Student: The target is a SnoaL-like domain-containing protein from Hyphomicrobiales: MRPASLCEVVERARGGDWDHHLQNFLDAFYALDGDITAQGAMIAEDPGFLGDARPDAFLGGVGEHLARRWRLRFIPAWVRHEARYLDTAMFVPDERNLRTYLLCVSPVSFRPWLIFTGPDPLQRARFPYHRGVVRMPLTFPQGPAAAALFEPER

The starting binder is a nanobody, numbered sequentially along its chain: QVQLVESGGGPVEAGGSLRLSCAASGRDFGSYNMAWFRQAPGKEREFLSVLLANGKIVSIADSVKGRFTMSRDPAKITVYLQMNGLKPEDTAVYYCAAMEYVPYDPRRIPDYVTDWGQGTQVTVSS

Predicted starting complex, target first:
Amino acid sequence: MRPASLCEVVERARGGDWDHHLQNFLDAFYALDGDITAQGAMIAEDPGFLGDARPDAFLGGVGEHLARRWRLRFIPAWVRHEARYLDTAMFVPDERNLRTYLLCVSPVSFRPWLIFTGPDPLQRARFPYHRGVVRMPLTFPQGPAAAALFEPER
Amino acid sequence: QVQLVESGGGPVEAGGSLRLSCAASGRDFGSYNMAWFRQAPGKEREFLSVLLANGKIVSIADSVKGRFTMSRDPAKITVYLQMNGLKPEDTAVYYCAAMEYVPYDPRRIPDYVTDWGQGTQVTVSS
């Protein structure tokens, strides 16, 4: 079964394969397009902490980004917990030649926490499941950062 | 798994201070999140505070907020509980605990503890 909440992602990721579990969660979230109550429930519960700065901060970005992008009823308070703050910038992907680009395009849900990603870091498929999701953001710069977030190297 | 040994407990007068230590041995201790609990006679175990492996405190019980502070040494092999303004109701056995994941609800934290210390007694006199 795909994870039904970010809490399940974190609990399963204790055994490894963080990207795999997040990707399955995103697929389940997008399959619920049109049901913002069900989508909101998937991010409502505070997922807690691994104690690892990267995933703990990234979870906050994920929750806020999904809430904003899919226009859910509210942004859960847990996304802004101070323990999710990074002390130093995290680039996703961590490629020196992409840093200027990532600094310019990282979304509002990631940038304040010092997370610099492509403009649509949680895109799962080239053609999202439903109309409420931007498909092929043709008006945005196309860069390898967006693709890398959905096809991670092992 | 890690072995945890608490120390620094003992008798103290009300208003006084103590610093508890939890020394750890075992592989990879620096990657563990650490918590302090206490248990007074005839009462249920009480969560006090949790400190992530990255040094951040994510929760502290209201009963001790402002009086107790958790910290970890730079080598990450010892965690401390600084207890100030001690009261008779703080009398309890204090336990440190190690875990890899910290749930949001402190009542669930014991379910994720991989290793407990044996405890150290703190007795606060009037």

Where do they meet?

Tutor: The site centres on the target's loop from E45 to D52, with helix residues V10, E11 and R14 and the stretch from H81 to D87. All three binder CDRs touch the loop, while CDR3 also reaches the helix and CDR2 the later stretch. Every structure and outcome here is computed rather than measured.

Student: Would the binder with E100→L be predicted to bind less well than the starting design?

Tutor: No, it is predicted to bind better, and the mutation is kept. Both side chains at this CDR3 position only graze the target's R14 and L50, so contacts don't explain the gain. Leucine may be easier to shield from water than a charged glutamate.

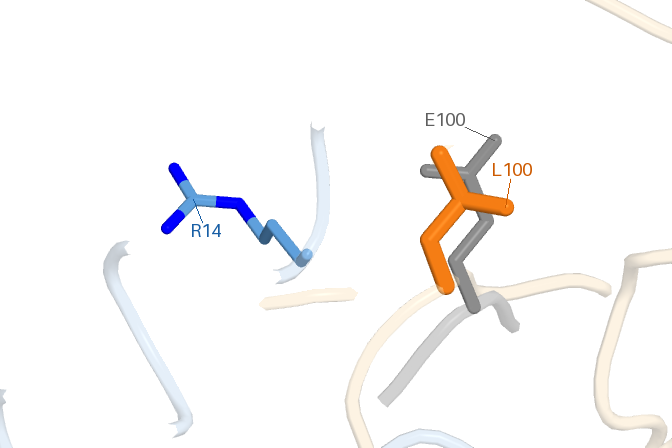
E100→L near target R14, with the old side chain gray, the new one orange and target residues blue. Only one of the repeated predictions is pictured each time, with dashes for its possible hydrogen bonds; some don't hold up in repeat predictions, and the text doesn't count them.

Student: Weaker or stronger: the binder with N33→Y?

Tutor: Much weaker, by prediction, so N33 stays. This CDR1 asparagine hydrogen-bonds to the backbone of target L50. With tyrosine, the binder cannot be placed reliably on the target. A bulky ring plausibly cannot reproduce the bond that a short amide makes.

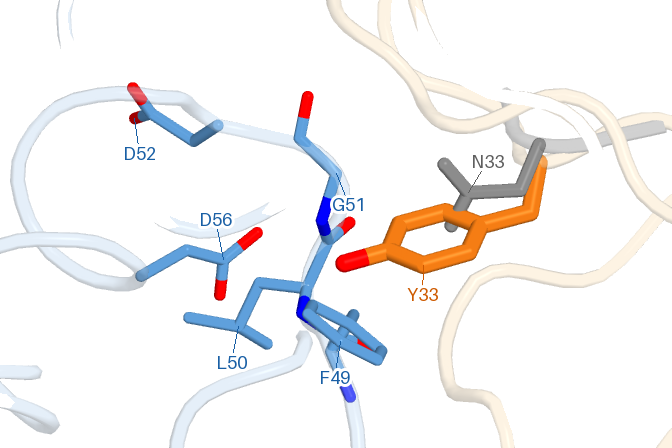
N33→Y laid onto the earlier design's pose, with target F49, L50, G51, D52 and D56.

Student: If you tried Y112→D, what would you anticipate for binding?

Tutor: A predicted decline, so Y112 is retained. This CDR3 tyrosine rests against target E11 and hydrogen-bonds to it. Aspartate trades both contacts for a salt bridge with target R14. That apparently doesn't repay the loss, perhaps because E11 is itself negative.

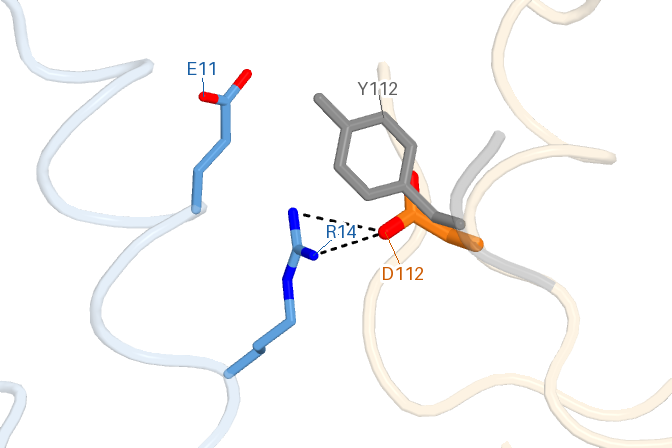
Y112→D with target E11 and R14.

Student: Would N33→L be expected to bind less well than the best design so far?

Tutor: Yes, far less well in the prediction, and it is dropped. No dependable binding arrangement emerges. Leucine is close to asparagine in size, but its side chain cannot hydrogen-bond to the backbone of target L50. That suggests the polar amide matters here, beyond simply fitting.

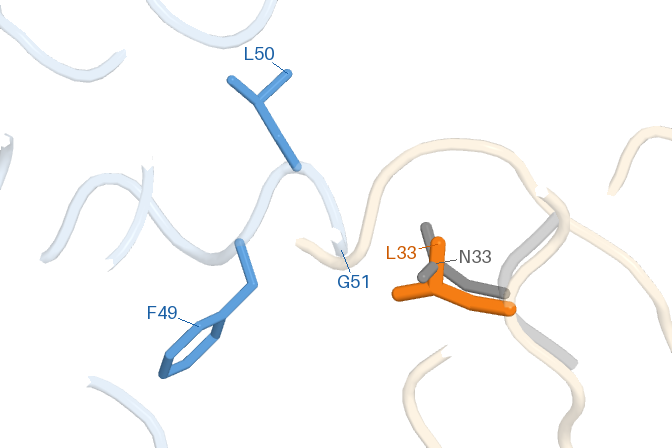
N33→L with target F49, L50 and G51.

Student: Is the binder with Y101→R weaker or stronger?

Tutor: It is computed to be far weaker, so Y101 stays. This CDR3 tyrosine lies against the target's V10, E11, R14, G48 and F49 and hydrogen-bonds to its P47 backbone, bridging helix and loop. Arginine keeps that bond and gains a salt bridge with E11, but exchanges G48 and F49 for target L50 and brings positive charge close to R14. Repulsion and the missing ring probably outweigh the new attraction.

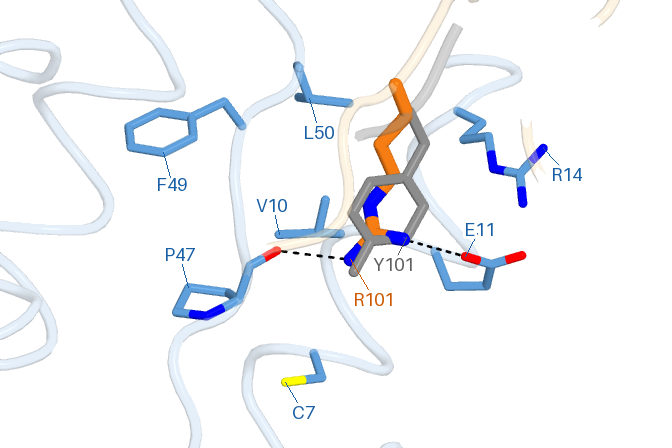
Y101→R with target C7, V10, E11, R14, P47, F49 and L50.

Student: What outcome would you anticipate from Y101→T?

Tutor: A steep decline in predicted binding, so it is discarded. The variant's position on the target is too uncertain to read contacts from. Threonine has a hydroxyl, but is presumably too short to span the target's helix and loop as tyrosine does.

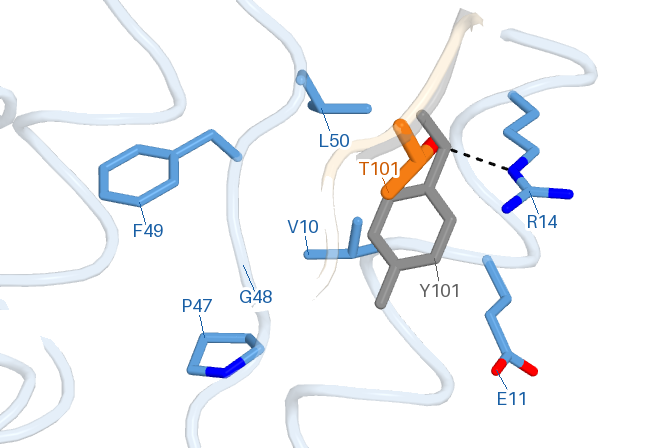
Y101→T with target V10, E11, R14 and P47 through L50.

Student: Would V58→P lower predicted binding relative to the best design so far?

Tutor: No, predicted binding improves, and it is carried forward with E100→L. Valine and proline both sit against target F49 from CDR2, while binder Y101 loses its own F49 contact, so the contacts offer no clear explanation. Proline restricts the backbone and may hold this segment in a suitable shape.

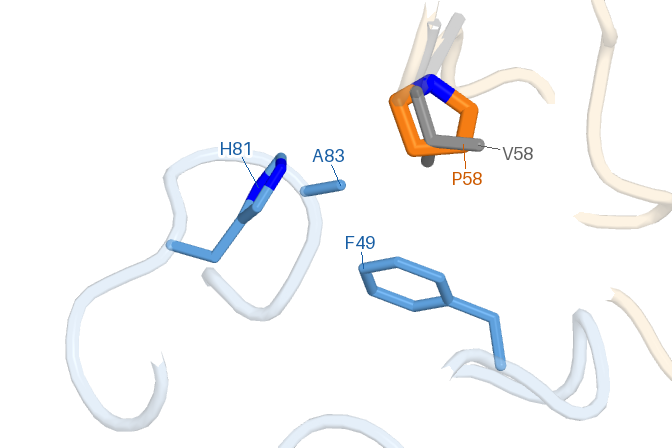
V58→P with target F49, H81 and A83.

Student: Weaker or stronger with Y101→F?

Tutor: Far weaker, as modelled, so tyrosine remains. Phenylalanine still touches target V10, R14 and G48, and also lies against P47 and F49. However, it loses the E11 contact and, lacking a hydroxyl, the hydrogen bond to the P47 backbone. So large an effect from one oxygen suggests that this bond is important and the ring alone is insufficient.

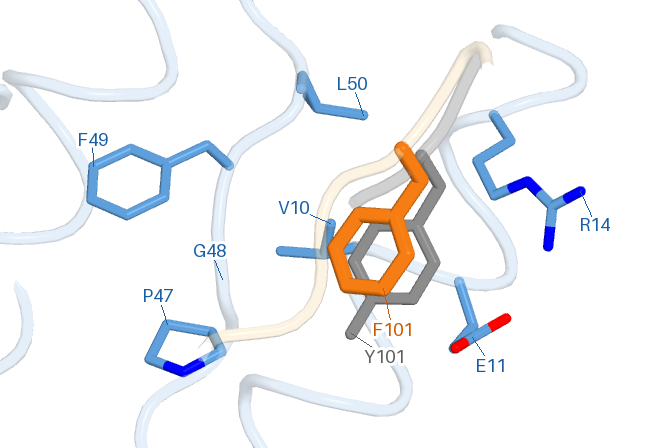
Y101→F with target V10, E11, R14 and P47 through L50.

Student: If you tried S31→K, what would you expect?

Tutor: An improvement in computed binding, and it joins the best design so far. Neither residue at this CDR1 position makes a lasting contact with the target, so the cause is unclear. Longer-range attraction between lysine and the site's many acidic residues is one possibility.

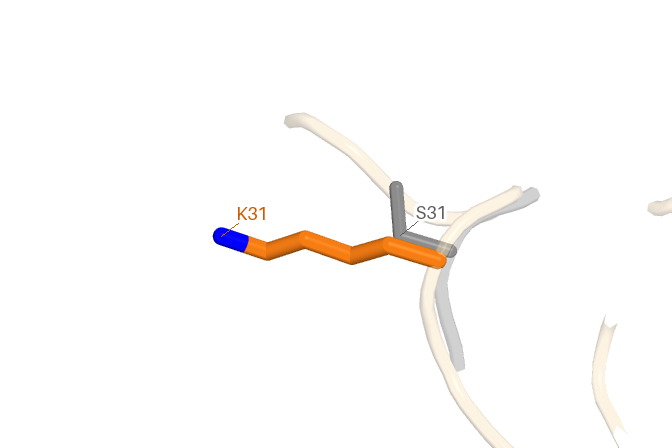
S31→K, with no target residue close enough to draw.

Student: Would the Y101→V variant be expected to bind less well?

Tutor: Yes, predicted binding falls sharply, and the mutation is left out. Valine keeps contact with target V10 and R14 but loses E11, G48 and the bond to the P47 backbone. It reaches only the helix, which supports the idea that this position must also engage the loop.

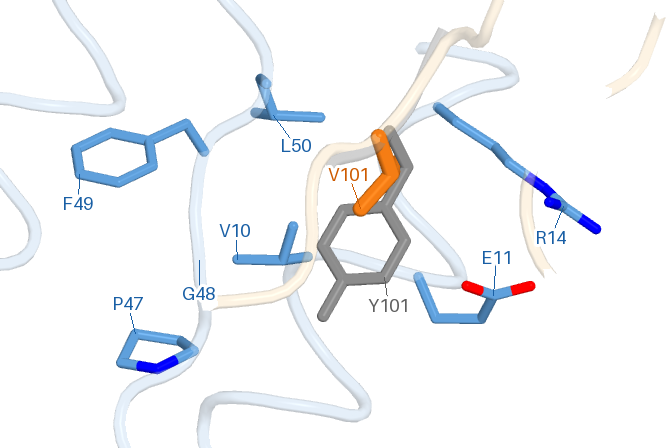
Y101→V with target V10, E11, R14 and P47 through L50.

Student: Weaker or stronger: the binder with P58→E?

Tutor: Weaker in the prediction, so P58 stays. In the best design so far, proline touches target F49 and has a backbone hydrogen bond with target H81, as valine does in the starting design. Glutamate keeps the F49 contact but loses that bond, perhaps because the segment becomes more flexible.

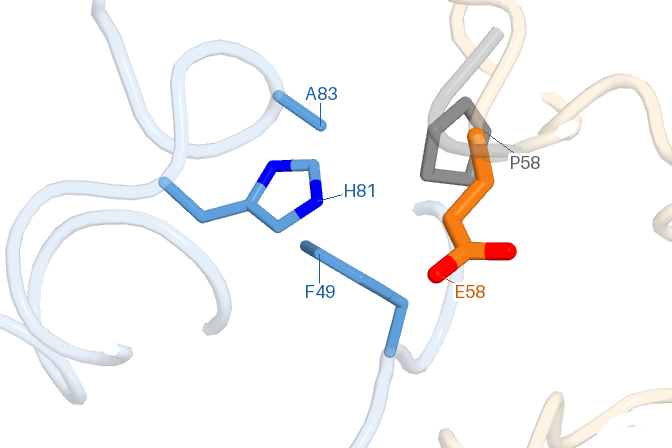
P58→E with target F49, H81 and A83.

Student: And what would you anticipate from P58→N?

Tutor: A decline in modelled binding, so proline is kept again. Asparagine holds on to neither target F49 nor H81, and the binder's neighbouring I57 meets F49 instead. This suggests a local shift, with a small polar side chain making a poor partner for the aromatic ring.

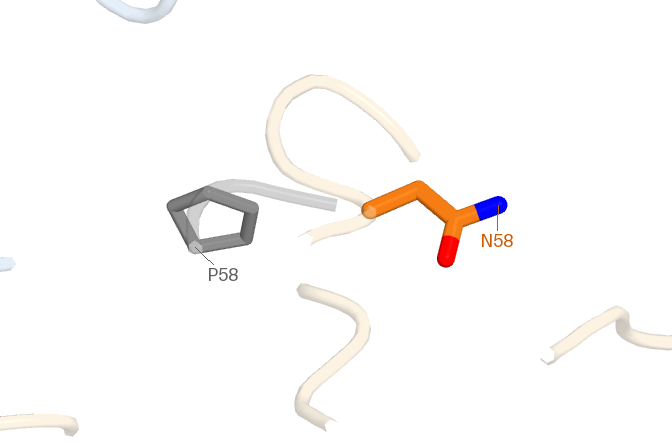
P58→N, with the old binder laid onto the new pose and no target residue close enough to draw.

Student: Would L100→T be predicted to bind less well than the best design so far?

Tutor: Yes, less well by prediction, and L100 remains. Leucine brushes target R14, F49 and L50, and threonine only the last two, while binder Y101 regains contact with F49. These marginal changes explain little, though both trials here fit a preference for a sizeable nonpolar side chain.

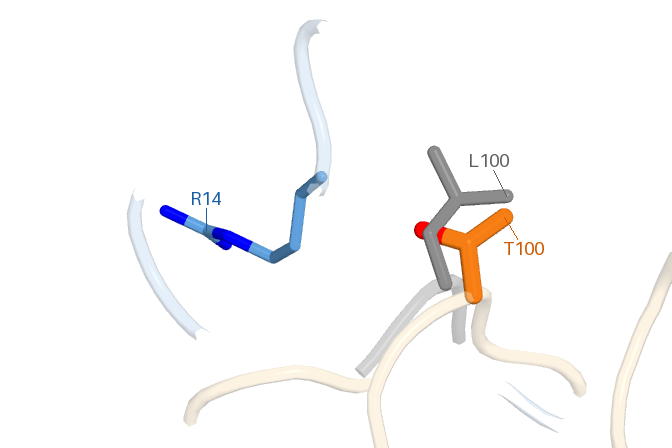
L100→T with target R14.

Student: Does Y104→L come out weaker or stronger?

Tutor: Weaker, as computed, so Y104 is retained. Both side chains lie against target D46 from CDR3, so no lost partner accounts for the result. A flat ring with a polar tip may suit an acidic neighbour better than a branched hydrocarbon does.

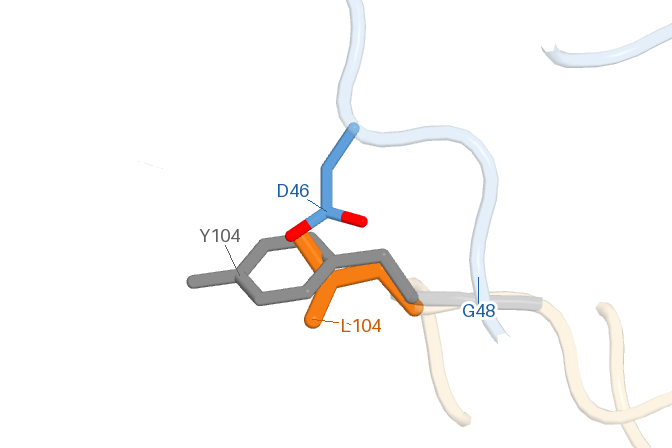
Y104→L with target D46 and G48.

Student: If you tried N54→T, what outcome would you anticipate?

Tutor: Essentially no change in predicted binding, and N54 stays. This CDR2 asparagine touches target G51, and their backbones share a hydrogen bond. Threonine gives up those contacts and settles against target D52 and A53, apparently an even exchange.

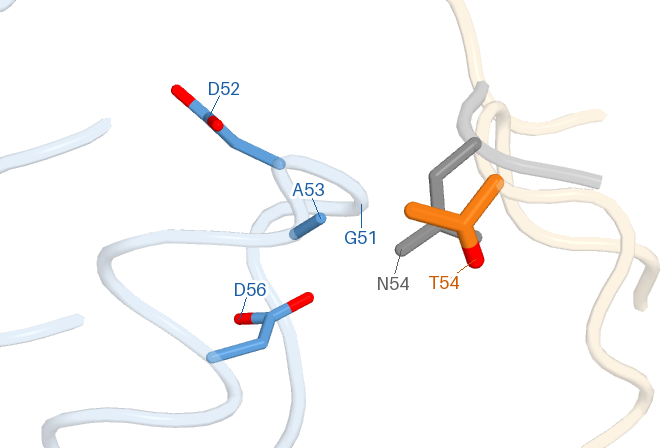
N54→T with target G51, D52, A53 and D56.

Student: Which design is best overall?

Tutor: The one with S31→K + V58→P + E100→L, which has a confidently modelled interface and is predicted to bind far better than the start: QVQLVESGGGPVEAGGSLRLSCAASGRDFGKYNMAWFRQAPGKEREFLSVLLANGKIPSIADSVKGRFTMSRDPAKITVYLQMNGLKPEDTAVYYCAAMLYVPYDPRRIPDYVTDWGQGTQVTVSS

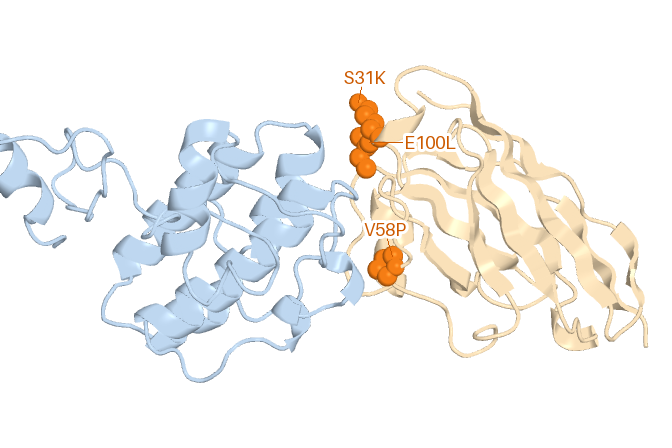
The final complex, with the target pale blue, the binder pale orange and the side chains of S31→K + V58→P + E100→L as orange spheres.

Student: So what does this target want from a binder?

Tutor: The predictions favor hydrogen bonds to the backbone of its central loop, supported by packing. Binder Y101 appears to need both ring and hydroxyl to span the helix and target P47, and binder N33 its small amide to meet target L50. Every replacement tried at either position is heavily penalised.

They also favor proline at binder position 58 against target F49, tyrosine at 112 against target E11 and tyrosine at 104 against target D46. Leucine at 100 and lysine at 31 help with little or no direct contact, and position 54 accepts asparagine or threonine. The binder's K56 and R108 form salt bridges with target D87 and E45 respectively, and its L52 and V102 engage target F49, though no trial tests these four.

Avoid shortening the interface tyrosines, putting polar side chains at 58 or 100, or giving up packing and hydrogen bonds for a salt bridge. At both 101 and 112, a new charge pair comes with weaker predicted binding.